Mutating a minibinder against an AsnC/Lrp ligand binding domain protein

The target was the transcription regulator AsnC/Lrp ligand binding domain-containing protein from the TACK group.

Target sequence: MTMKVYLGLFCKVGTPRKVLKALLNLNIPRGDIFLLFGTIDILIEFEKLKNLDEFIEKWFKPITMIGADEGLIVETLTLIVGQEGPSYAEIPFALIFVNTKPSAFEDVRRSVLAIPEVLSADHVFGPYDIVCHVRARDRVDLERVLLSIQTSGSDIQRTLTCIVKEVY

Starting binder sequence: SLEEAIKKLKKLIKVDKMIQKNYKQIVVILKQILRSGDGPSPEEIRWYERELKKMEVKMKKNQAEIKREKEELKKLERLLLA

Here is the predicted structure of the unmutated complex.
């Protein structure tokens, strides 16, 4: 049994690229690393983890030491993936983190996946319930996509949108 | 120097507190998974239960380490002021 984990990093102002450079040297078992505009500065997709001990001991602890002298990493966020969304082969414009009512995540996830601009939507456990990967032409178009997500079901409680700067 | 040792220990405490927050998040997540009811098989339930027990042990050990680090920091700070 293998696991997928999202790790979000909140970085000291002006430092996310410095942290990113150090992350790229760690040879993390991963899908994408997203450099973001928004509340979360960097999001890492850990893939094919054997267990949580591997996640913490091999990867989380060394990551927290990045720039520890300078306090570069201020806070972290962990999401464990329950059900992965479909694969896709483009750079998303944004990641949208969604909270739902407790029993509603499956119906909401299905509804958002029906939206053409939603490239994928993972069910996750943690402070959010769904991680949506979305396409949009620009920031104005993203607002339309976000509205489509927010109105796809009455059981969405809140969203957090992070615009993708770069993918590694 | 004593000042360098204090600075390094403060950063270690901050890192260990971040690790502690992660253990707490993971314990909450594992409890959520075990409550979900319709996802995991009996074998998966046993796997998650073992993971939860391991994380609770590691969380307790890390909390104890933070306490020791804070006590050492107080000692070093008193030495600096003397």
């Amino acid at each position: 049994m293998t696991m997928k984990v999202y790790l979000g990093l909140f970085c000291k102002v002006g430092t996310p690229r410095k942290v990113l450079k150090a992350l790229l040297n760690l040879n993390i078992p991963r899908g994408d690393i997203f450099l973001l505009f928004g509340t979360i500065d960097i999001l890492i997709e850990f893939e094919k983890l054997k267990n949580l001990d591997e996640f913490i001991e091999k990867w989380f602890k060394p990551i927290t030491m990045i720039g520890a002298d300078e306090g570069l990493i201020v806070e972290t966020l962990t999401l464990i993936v329950g059900q992965e969304g479909p694969s896709y082969a483009e750079i998303p414009f944004a990641l949208i983190f969604v909270n739902t009512k407790p029993s509603a995540f499956e119906d909401v996830r299905r509804s958002v996946l029906a939206i053409p601009e939603v490239l994928s939507a993972d069910h996750v456990f943690g402070p959010y319930d769904i991680v949506c990967h979305v396409r949009a032409r620009d920031r104005v178009d993203l607002e339309r996509v976000l509205l489509s997500i927010q109105t796809s079901g009455s059981d969405i409680q809140r969203t957090l949108t992070c615009i993708v700067k770069e993918v590694y | 120097s004593l000042e360098e040792a204090i600075k390094k220990l403060k950063k270690l405490i901050k890192v260990d507190k971040m690790i502690q927050k992660n253990y707490k998040q993971i314990v909450v997540i594992l409890k959520q998974i075990l409550r979900s009811g319709d996802g995991p098989s009996p074998e998966e339930i046993r796997w998650y239960e073992r993971e939860l027990k391991k994380m609770e042990v590691k969380m307790k050990k890390n909390q104890a380490e933070i306490k020791r680090e804070k006590e050492e920091l107080k000692k070093l700070e008193r030495l600096l002021l003397a």

All structures and binding changes here were computed rather than measured, and reflect how convincing each mutant's predicted interface looked.

The starting binder served as the first reference, the design to be mutated and compared against. In N22D+I33L, binder Asn22 had touched target Phe60 and hydrogen-bonded to Thr78, while Ile33 had rested on target Phe125. The predicted verdict was strongly detrimental. Both replacements kept those contacts and Asp22 also reached target Ile56, which binder Met55 let go. The contacts explained little, though a charge beside hydrophobic residues may have been costly.

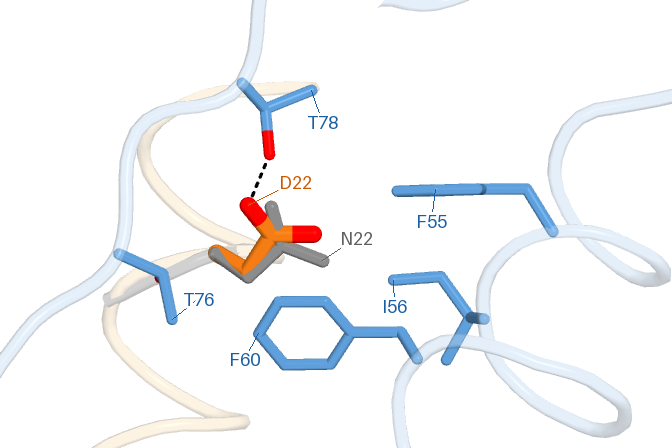
N22D beside target Ile56, Phe60 and Thr78, with the old side chain gray, the new one orange and target residues blue. Here and below, any dashes link polar atoms that lie close in one sampled model; the text counts only contacts that most of the models share.

E44S+E51K changed the binder's second helix, where Glu44 had touched target Met1 and Glu51 had hydrogen-bonded to the backbone of target Leu52. Relative to the reference, the pair was predicted to disfavor complex formation greatly. Ser44 made no lasting contact, Lys51 traded the backbone bond for a salt bridge with target Asp53, and binder Trp47 lost target Met3 and Asn51. The backbone bond may have helped to position this helix.

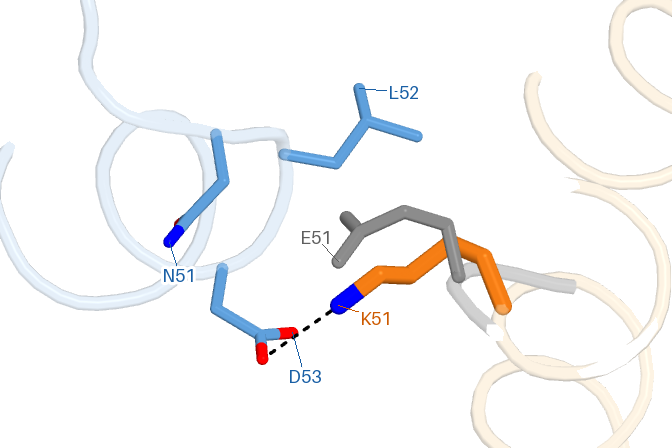
E51K near target Asn51, Leu52 and Asp53.

I33T+W47M replaced the isoleucine on target Phe125 and the tryptophan spanning target Met1, Met3 and Asn51. The mutant was expected to be less able to bind. Thr33 still met Phe125, and Met47 kept both target methionines but not Asn51. Either mutation could have cost useful hydrophobic surface.

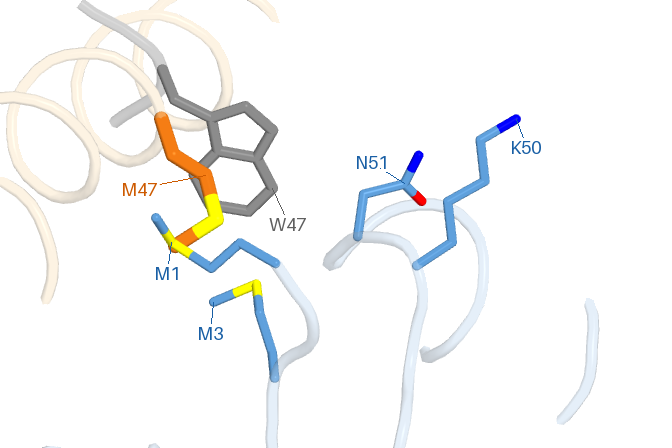
W47M near target Met1, Met3 and Asn51.

In K11Q+M18F, binder Lys11 had hydrogen-bonded to the backbone of target Asp69, and Met18 had nestled among target Thr64, Ile73 and Thr76. Modelled binding deteriorated. Gln11 touched target Ala68 and Asp69 without that bond, while Phe18 met only target Val74. A rigid ring probably could not follow the flexible methionine into its site.

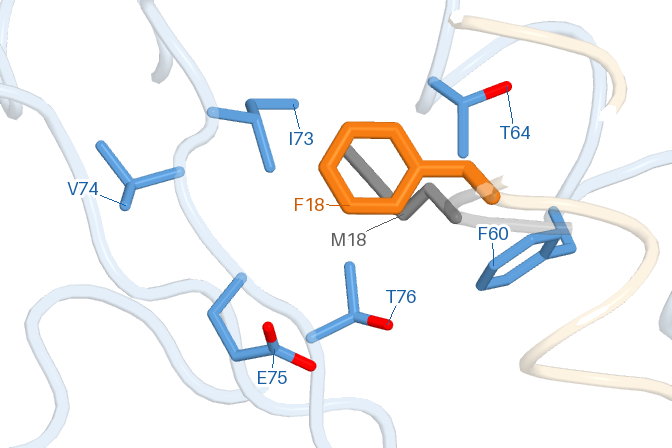
M18F among target Thr64, Ile73, Val74 and Thr76.

W47Q+E51L replaced both the ring over target Met1, Met3 and Asn51 and the carboxylate bonded to the target's Leu52 backbone. It produced much looser predicted binding than the reference. Gln47 had no stable partner, and although Leu51 touched target Leu52, binder Leu30 and Met55 no longer did. The second helix had apparently lost its anchorage, through either mutation or both.

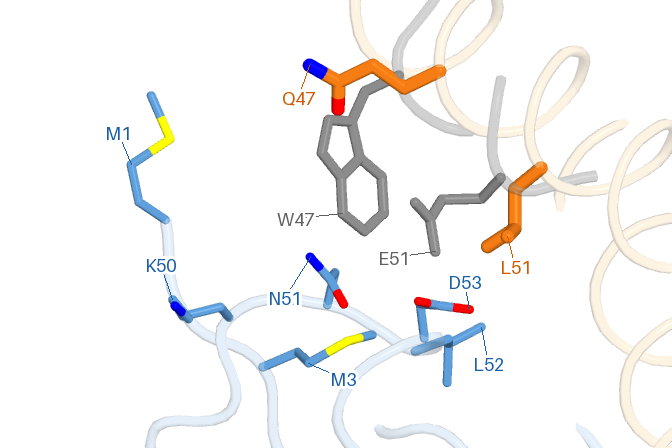
W47Q+E51L near target Met1, Met3, Asn51 and Leu52.

L30D+Q32G altered the first helix, where Leu30 had leaned on target Leu52 and Gln32 had only grazed target Phe125 and Gly126. The computed effect was severely detrimental. Asp30 scarcely reached Leu52, and Gly32 made no lasting contact. Aspartate is a poor partner for leucine and glycine tends to destabilize helices, so both may have contributed.

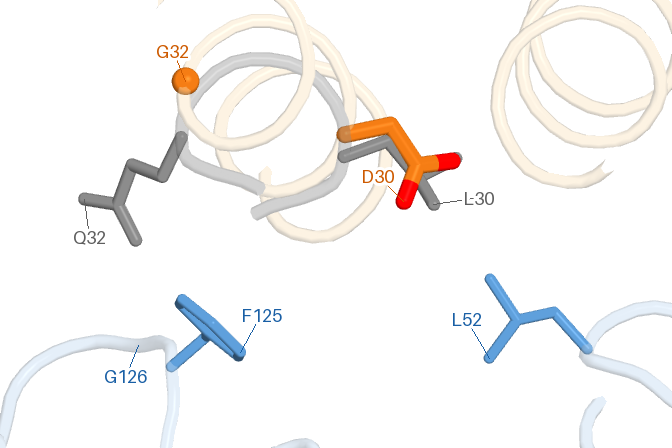
L30D+Q32G with target Leu52, Phe125 and Gly126.

In Y48K+E51D, binder Tyr48 had touched target Met1, and Glu51 had held the backbone of target Leu52. In the prediction, the pair disfavored complex formation. Lys48 found no steady partner, Asp51 touched Leu52 without the hydrogen bond, and binder Trp47 came away from target Met1, Met3 and Asn51. Aspartate kept the charge but was probably too short to make the bond.

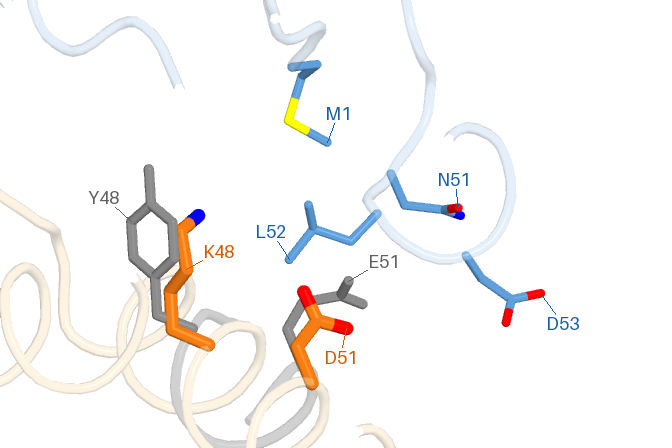
Y48K+E51D near target Met1, Asn51 and Leu52.

Q25L+L30M replaced a glutamine bonded to the backbone of target Thr78 and the leucine against target Leu52. This mutant was expected to bind about as well as the reference, and was not kept. Leu25 lay against target Thr78 and Pro127, and Met30 still reached Leu52. New packing may have offset the lost bond, while methionine preserved the hydrophobic character of position 30.

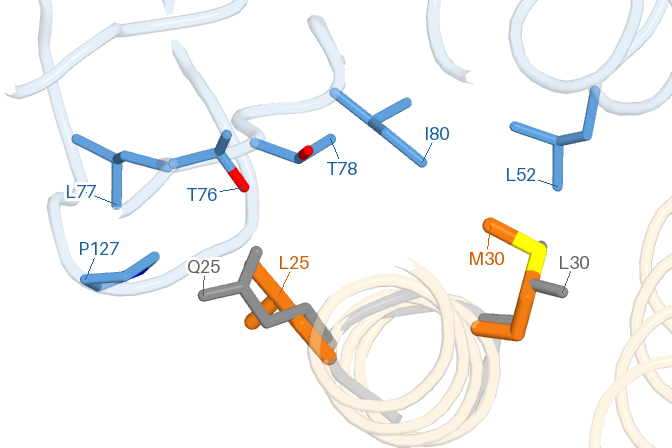
Q25L+L30M with target Leu52, Thr78 and Pro127.

L30Q+E51L changed two partners of target Leu52, one packed against it and one bonded to its backbone. Predicted binding deteriorated sharply. Both new residues touched Leu52, but the hydrogen bond was gone, binder Met55 shifted from target Leu52 to Asp53, and binder Trp47 lost target Met3. Mere contact seemed insufficient when the polar and hydrophobic roles were swapped.

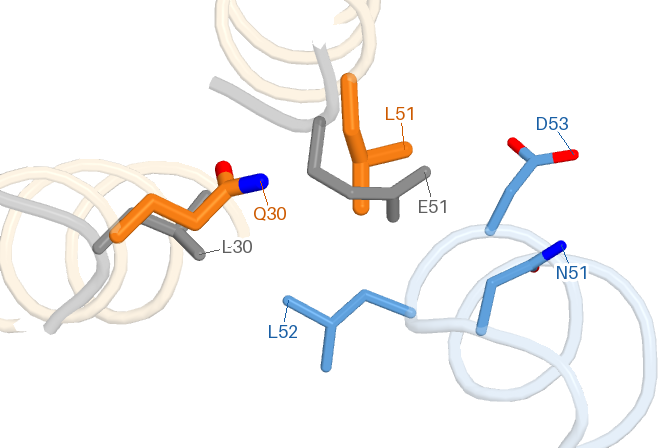
L30Q+E51L around target Asn51, Leu52 and Asp53.

In M18F+R50N, binder Met18 had contacted target Thr64, Ile73 and Thr76, whereas Arg50 had no regular partner on the target. The pair produced far looser computed binding. Phe18 met target Ile73 and Val74 but again missed Thr64 and Thr76, and Asn50 stayed out of contact. Suspicion fell on the ring, although asparagine could also have weakened the second helix.

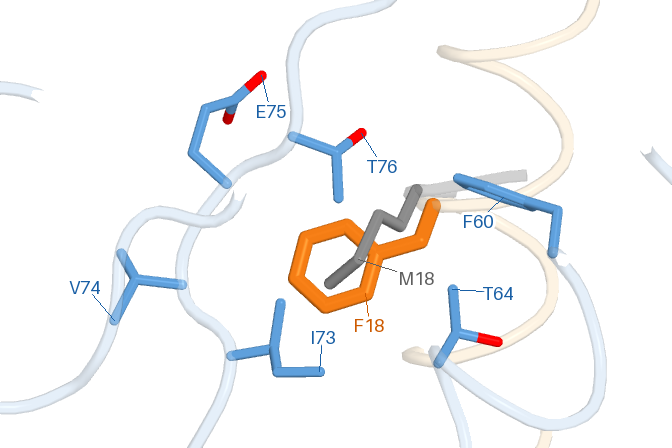
M18F beside target Thr64, Ile73, Val74 and Thr76.

I26L+G39L changed an isoleucine lying on target Phe55 and Ile56 and a loop glycine with no stable target contact. The predicted verdict was beneficial, and this mutant became the reference. Leu26 touched target Leu52 and Ile56, while Leu39 remained unengaged. Binder Gln25 and Gln32 gained hydrogen bonds to the backbones of target Thr76 and Gly126, respectively, and Ile33 reached target Ile80. Leucine's different branching may have seated the first helix better, though an effect of the loop could not be excluded.

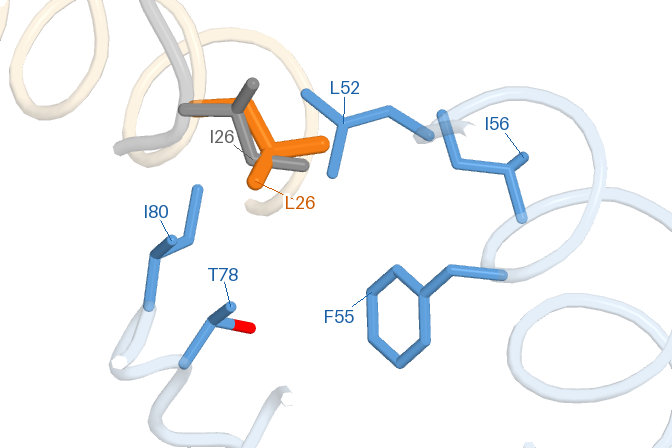
I26L among target Leu52, Phe55 and Ile56.

M18P+Q25H replaced the methionine among target Thr64, Ile73 and Thr76 and the glutamine now bonded to the target backbone at Thr76 and Thr78. Relative to the new reference, it was predicted to disfavor complex formation heavily. Pro18 merely brushed target Phe60, His25 kept only the Thr78 bond, and binder Lys11 and Ile19 also lost contacts. Proline probably both emptied the methionine's site and distorted the helix.

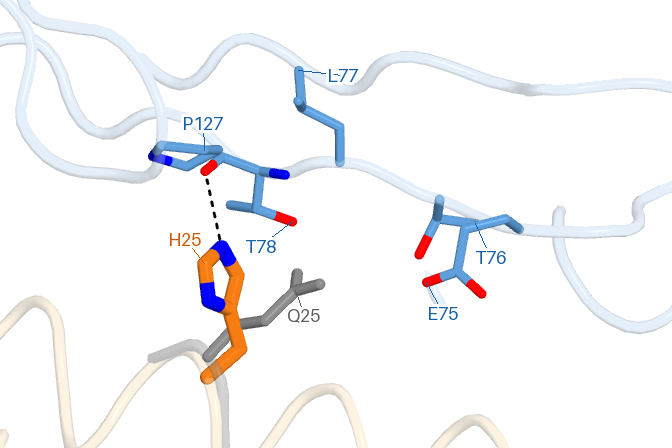
Q25H beside target Thr76, Leu77 and Thr78.

In K14Y+I19T, binder Lys14 had only skimmed target Ala68 and Gly71, and Ile19 had touched target Phe60 and Lys61. The mutant was expected to be better able to bind, and became the reference. Tyr14 lay across target Gly67, Ala68 and Gly71 and hydrogen-bonded to the backbone of Ile73. Thr19 kept only Lys61, while binder Met18 gained target Phe60 and Glu75 and lost Thr76. Small residues leave backbone accessible to a ring and its hydroxyl, so tyrosine was the likelier contributor, but it was never tested alone.

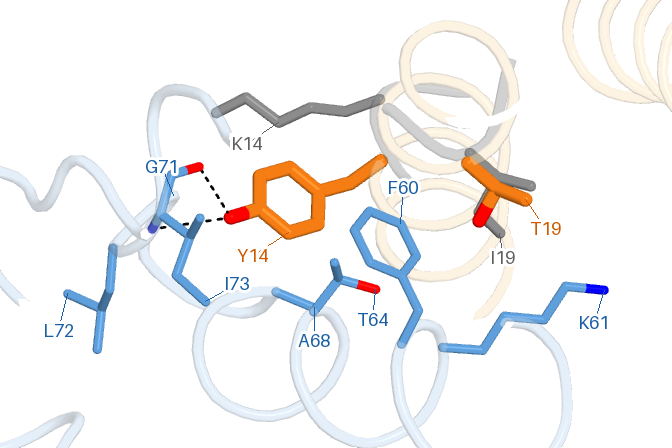
K14Y+I19T with target Phe60, Lys61, Ala68, Gly71 and Ile73.

V15Y+K21L changed a valine set against target Lys61 and Met65 and a lysine that hardly reached target Val74. Modelled binding deteriorated greatly. Tyr15 kept only Met65, Leu21 had no lasting contact, and binder Tyr14, Met18 and Asn22 lost target Gly67, Glu75 and Ile56, respectively. The bulky ring may have pushed this stretch of helix out of place.

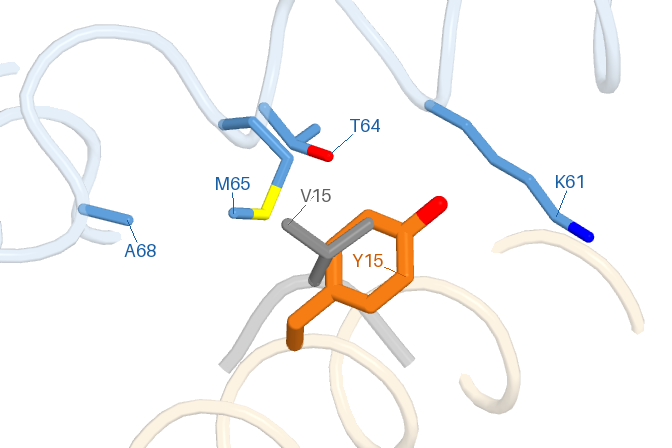
V15Y near target Lys61, Thr64 and Met65.

In Q25E+D38G, binder Gln25 had bonded to the target backbone at Thr76 and Thr78, and loop residue Asp38 had grazed target Phe105. Predicted binding was roughly equivalent, so the reference stood. Glu25 kept the Thr78 bond and touched target Leu77, while Gly38 made no stable contact. Neither the Thr76 bond nor the loop's glancing contact appeared essential.

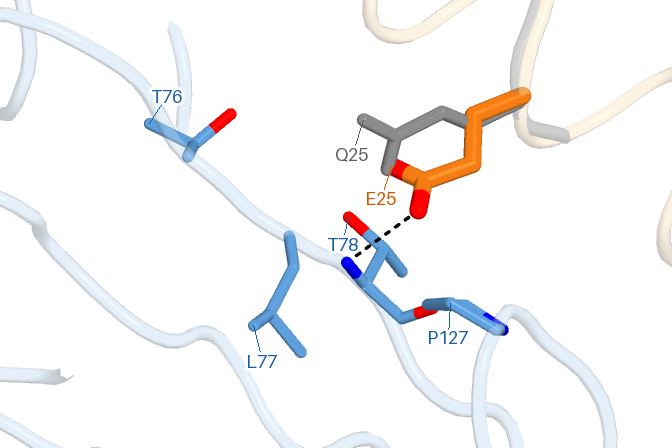
Q25E beside target Thr76, Leu77 and Thr78.

K11Q+D38G paired the same loop mutation near target Phe105 with replacement of Lys11, which by now touched target Met65 and Ala68 and formed a salt bridge with Asp69. The computed effect was essentially inconsequential. Gln11 stayed against Ala68 and Asp69 without the bridge, and Gly38 again had no partner. The bridge seemed dispensable, hinting that M18F had caused the earlier decline of K11Q+M18F, albeit in a different reference.

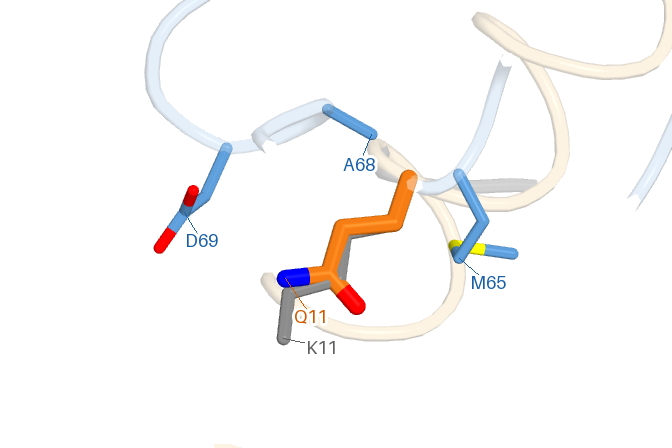
K11Q near target Met65, Ala68 and Asp69.

K11Q+P40F again replaced the lysine paired with target Asp69, along with a loop proline that had no regular target contact. It was predicted to leave complex formation largely unaffected. Gln11 touched target Ala68 and hydrogen-bonded to Asp69, Phe40 met target Phe125, and binder Leu39 reached target Phe105. These added contacts brought no evident gain, perhaps because holding a loop in place has its own cost.

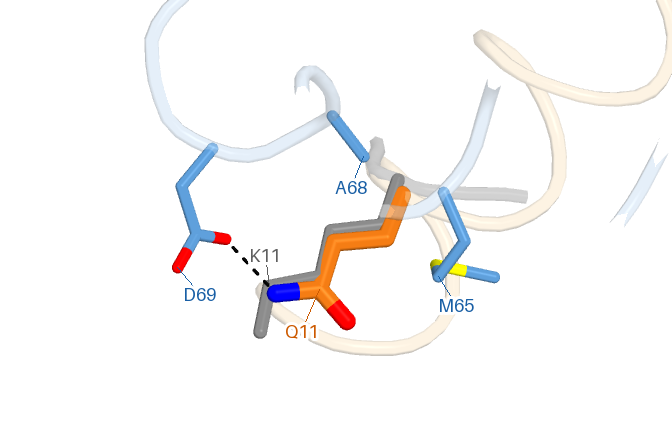
K11Q with target Met65, Ala68 and Asp69.

In Q25R+E44G, binder Gln25 had held the target backbone at Thr76 and Thr78, and Glu44 had touched target Met1. The mutant was expected to be about as able to bind as the reference. Arg25 bonded to Thr76 and formed a salt bridge with target Glu75, while Gly44 lost Met1 and binder Met18, Asn22 and Ile29 shed some packing. Gains and losses may have cancelled. The tolerance at position 44 suggested that E51K was the more damaging half of E44S+E51K.

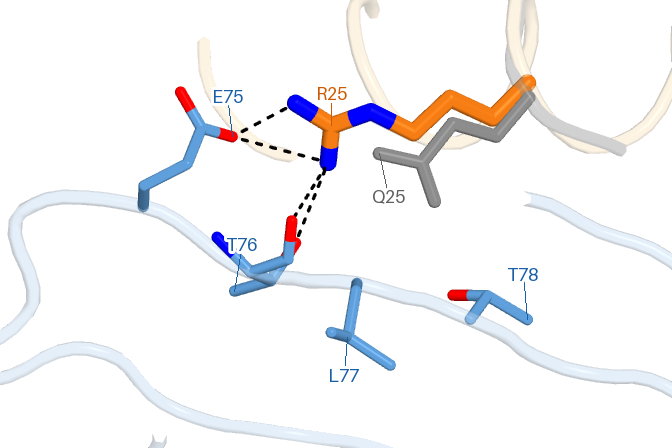
Q25R beside target Glu75, Thr76 and Thr78.

The best design overall carried K14Y+I19T+I26L+G39L. It was predicted to bind better than the starting binder, with a confidently modelled interface.

Final binder sequence: SLEEAIKKLKKLIYVDKMTQKNYKQLVVILKQILRSGDLPSPEEIRWYERELKKMEVKMKKNQAEIKREKEELKKLERLLLA

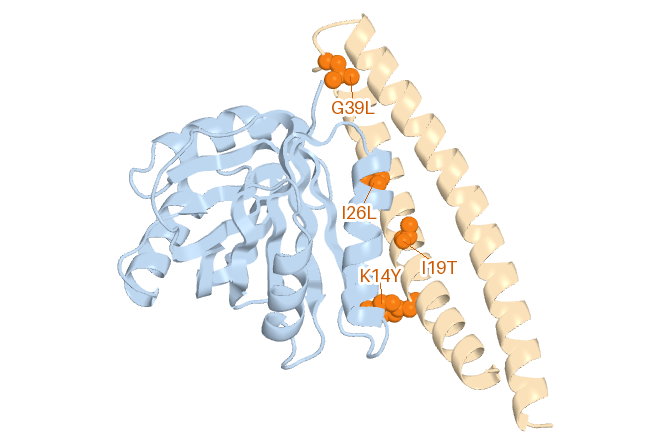
The final complex, with the target pale blue, the binder pale orange and the side chains that differ from the start as orange spheres.

The predictions favored a first helix that matched the target's hydrophobic surface in shape as well as chemistry. This meant a compact Val15 against target Lys61 and Met65, a flexible Met18 among target Phe60, Thr64 and Ile73, Leu26 on target Leu52 and Ile56, and leucine or methionine at position 30. Binder Ile29 and Ile33 covered target Ile80 and Phe125, a neutral Asn22 bonded to target Thr78, and Tyr14 reached the backbone of target Ile73. On the second helix they favored the broad ring of Trp47 over target Met1, Met3 and Asn51, with Glu51 long enough to bond to the target's Leu52 backbone. Since mutations came in pairs, these individual preferences remained inferences.

Binder positions 11, 25, 38, 40 and 44 each accepted some change without predicted gain. The predictions argued against a bulky ring at 15, phenylalanine or proline at 18, aspartate at 22, polar residues at 30, smaller residues at 47, and every replacement tried for Glu51.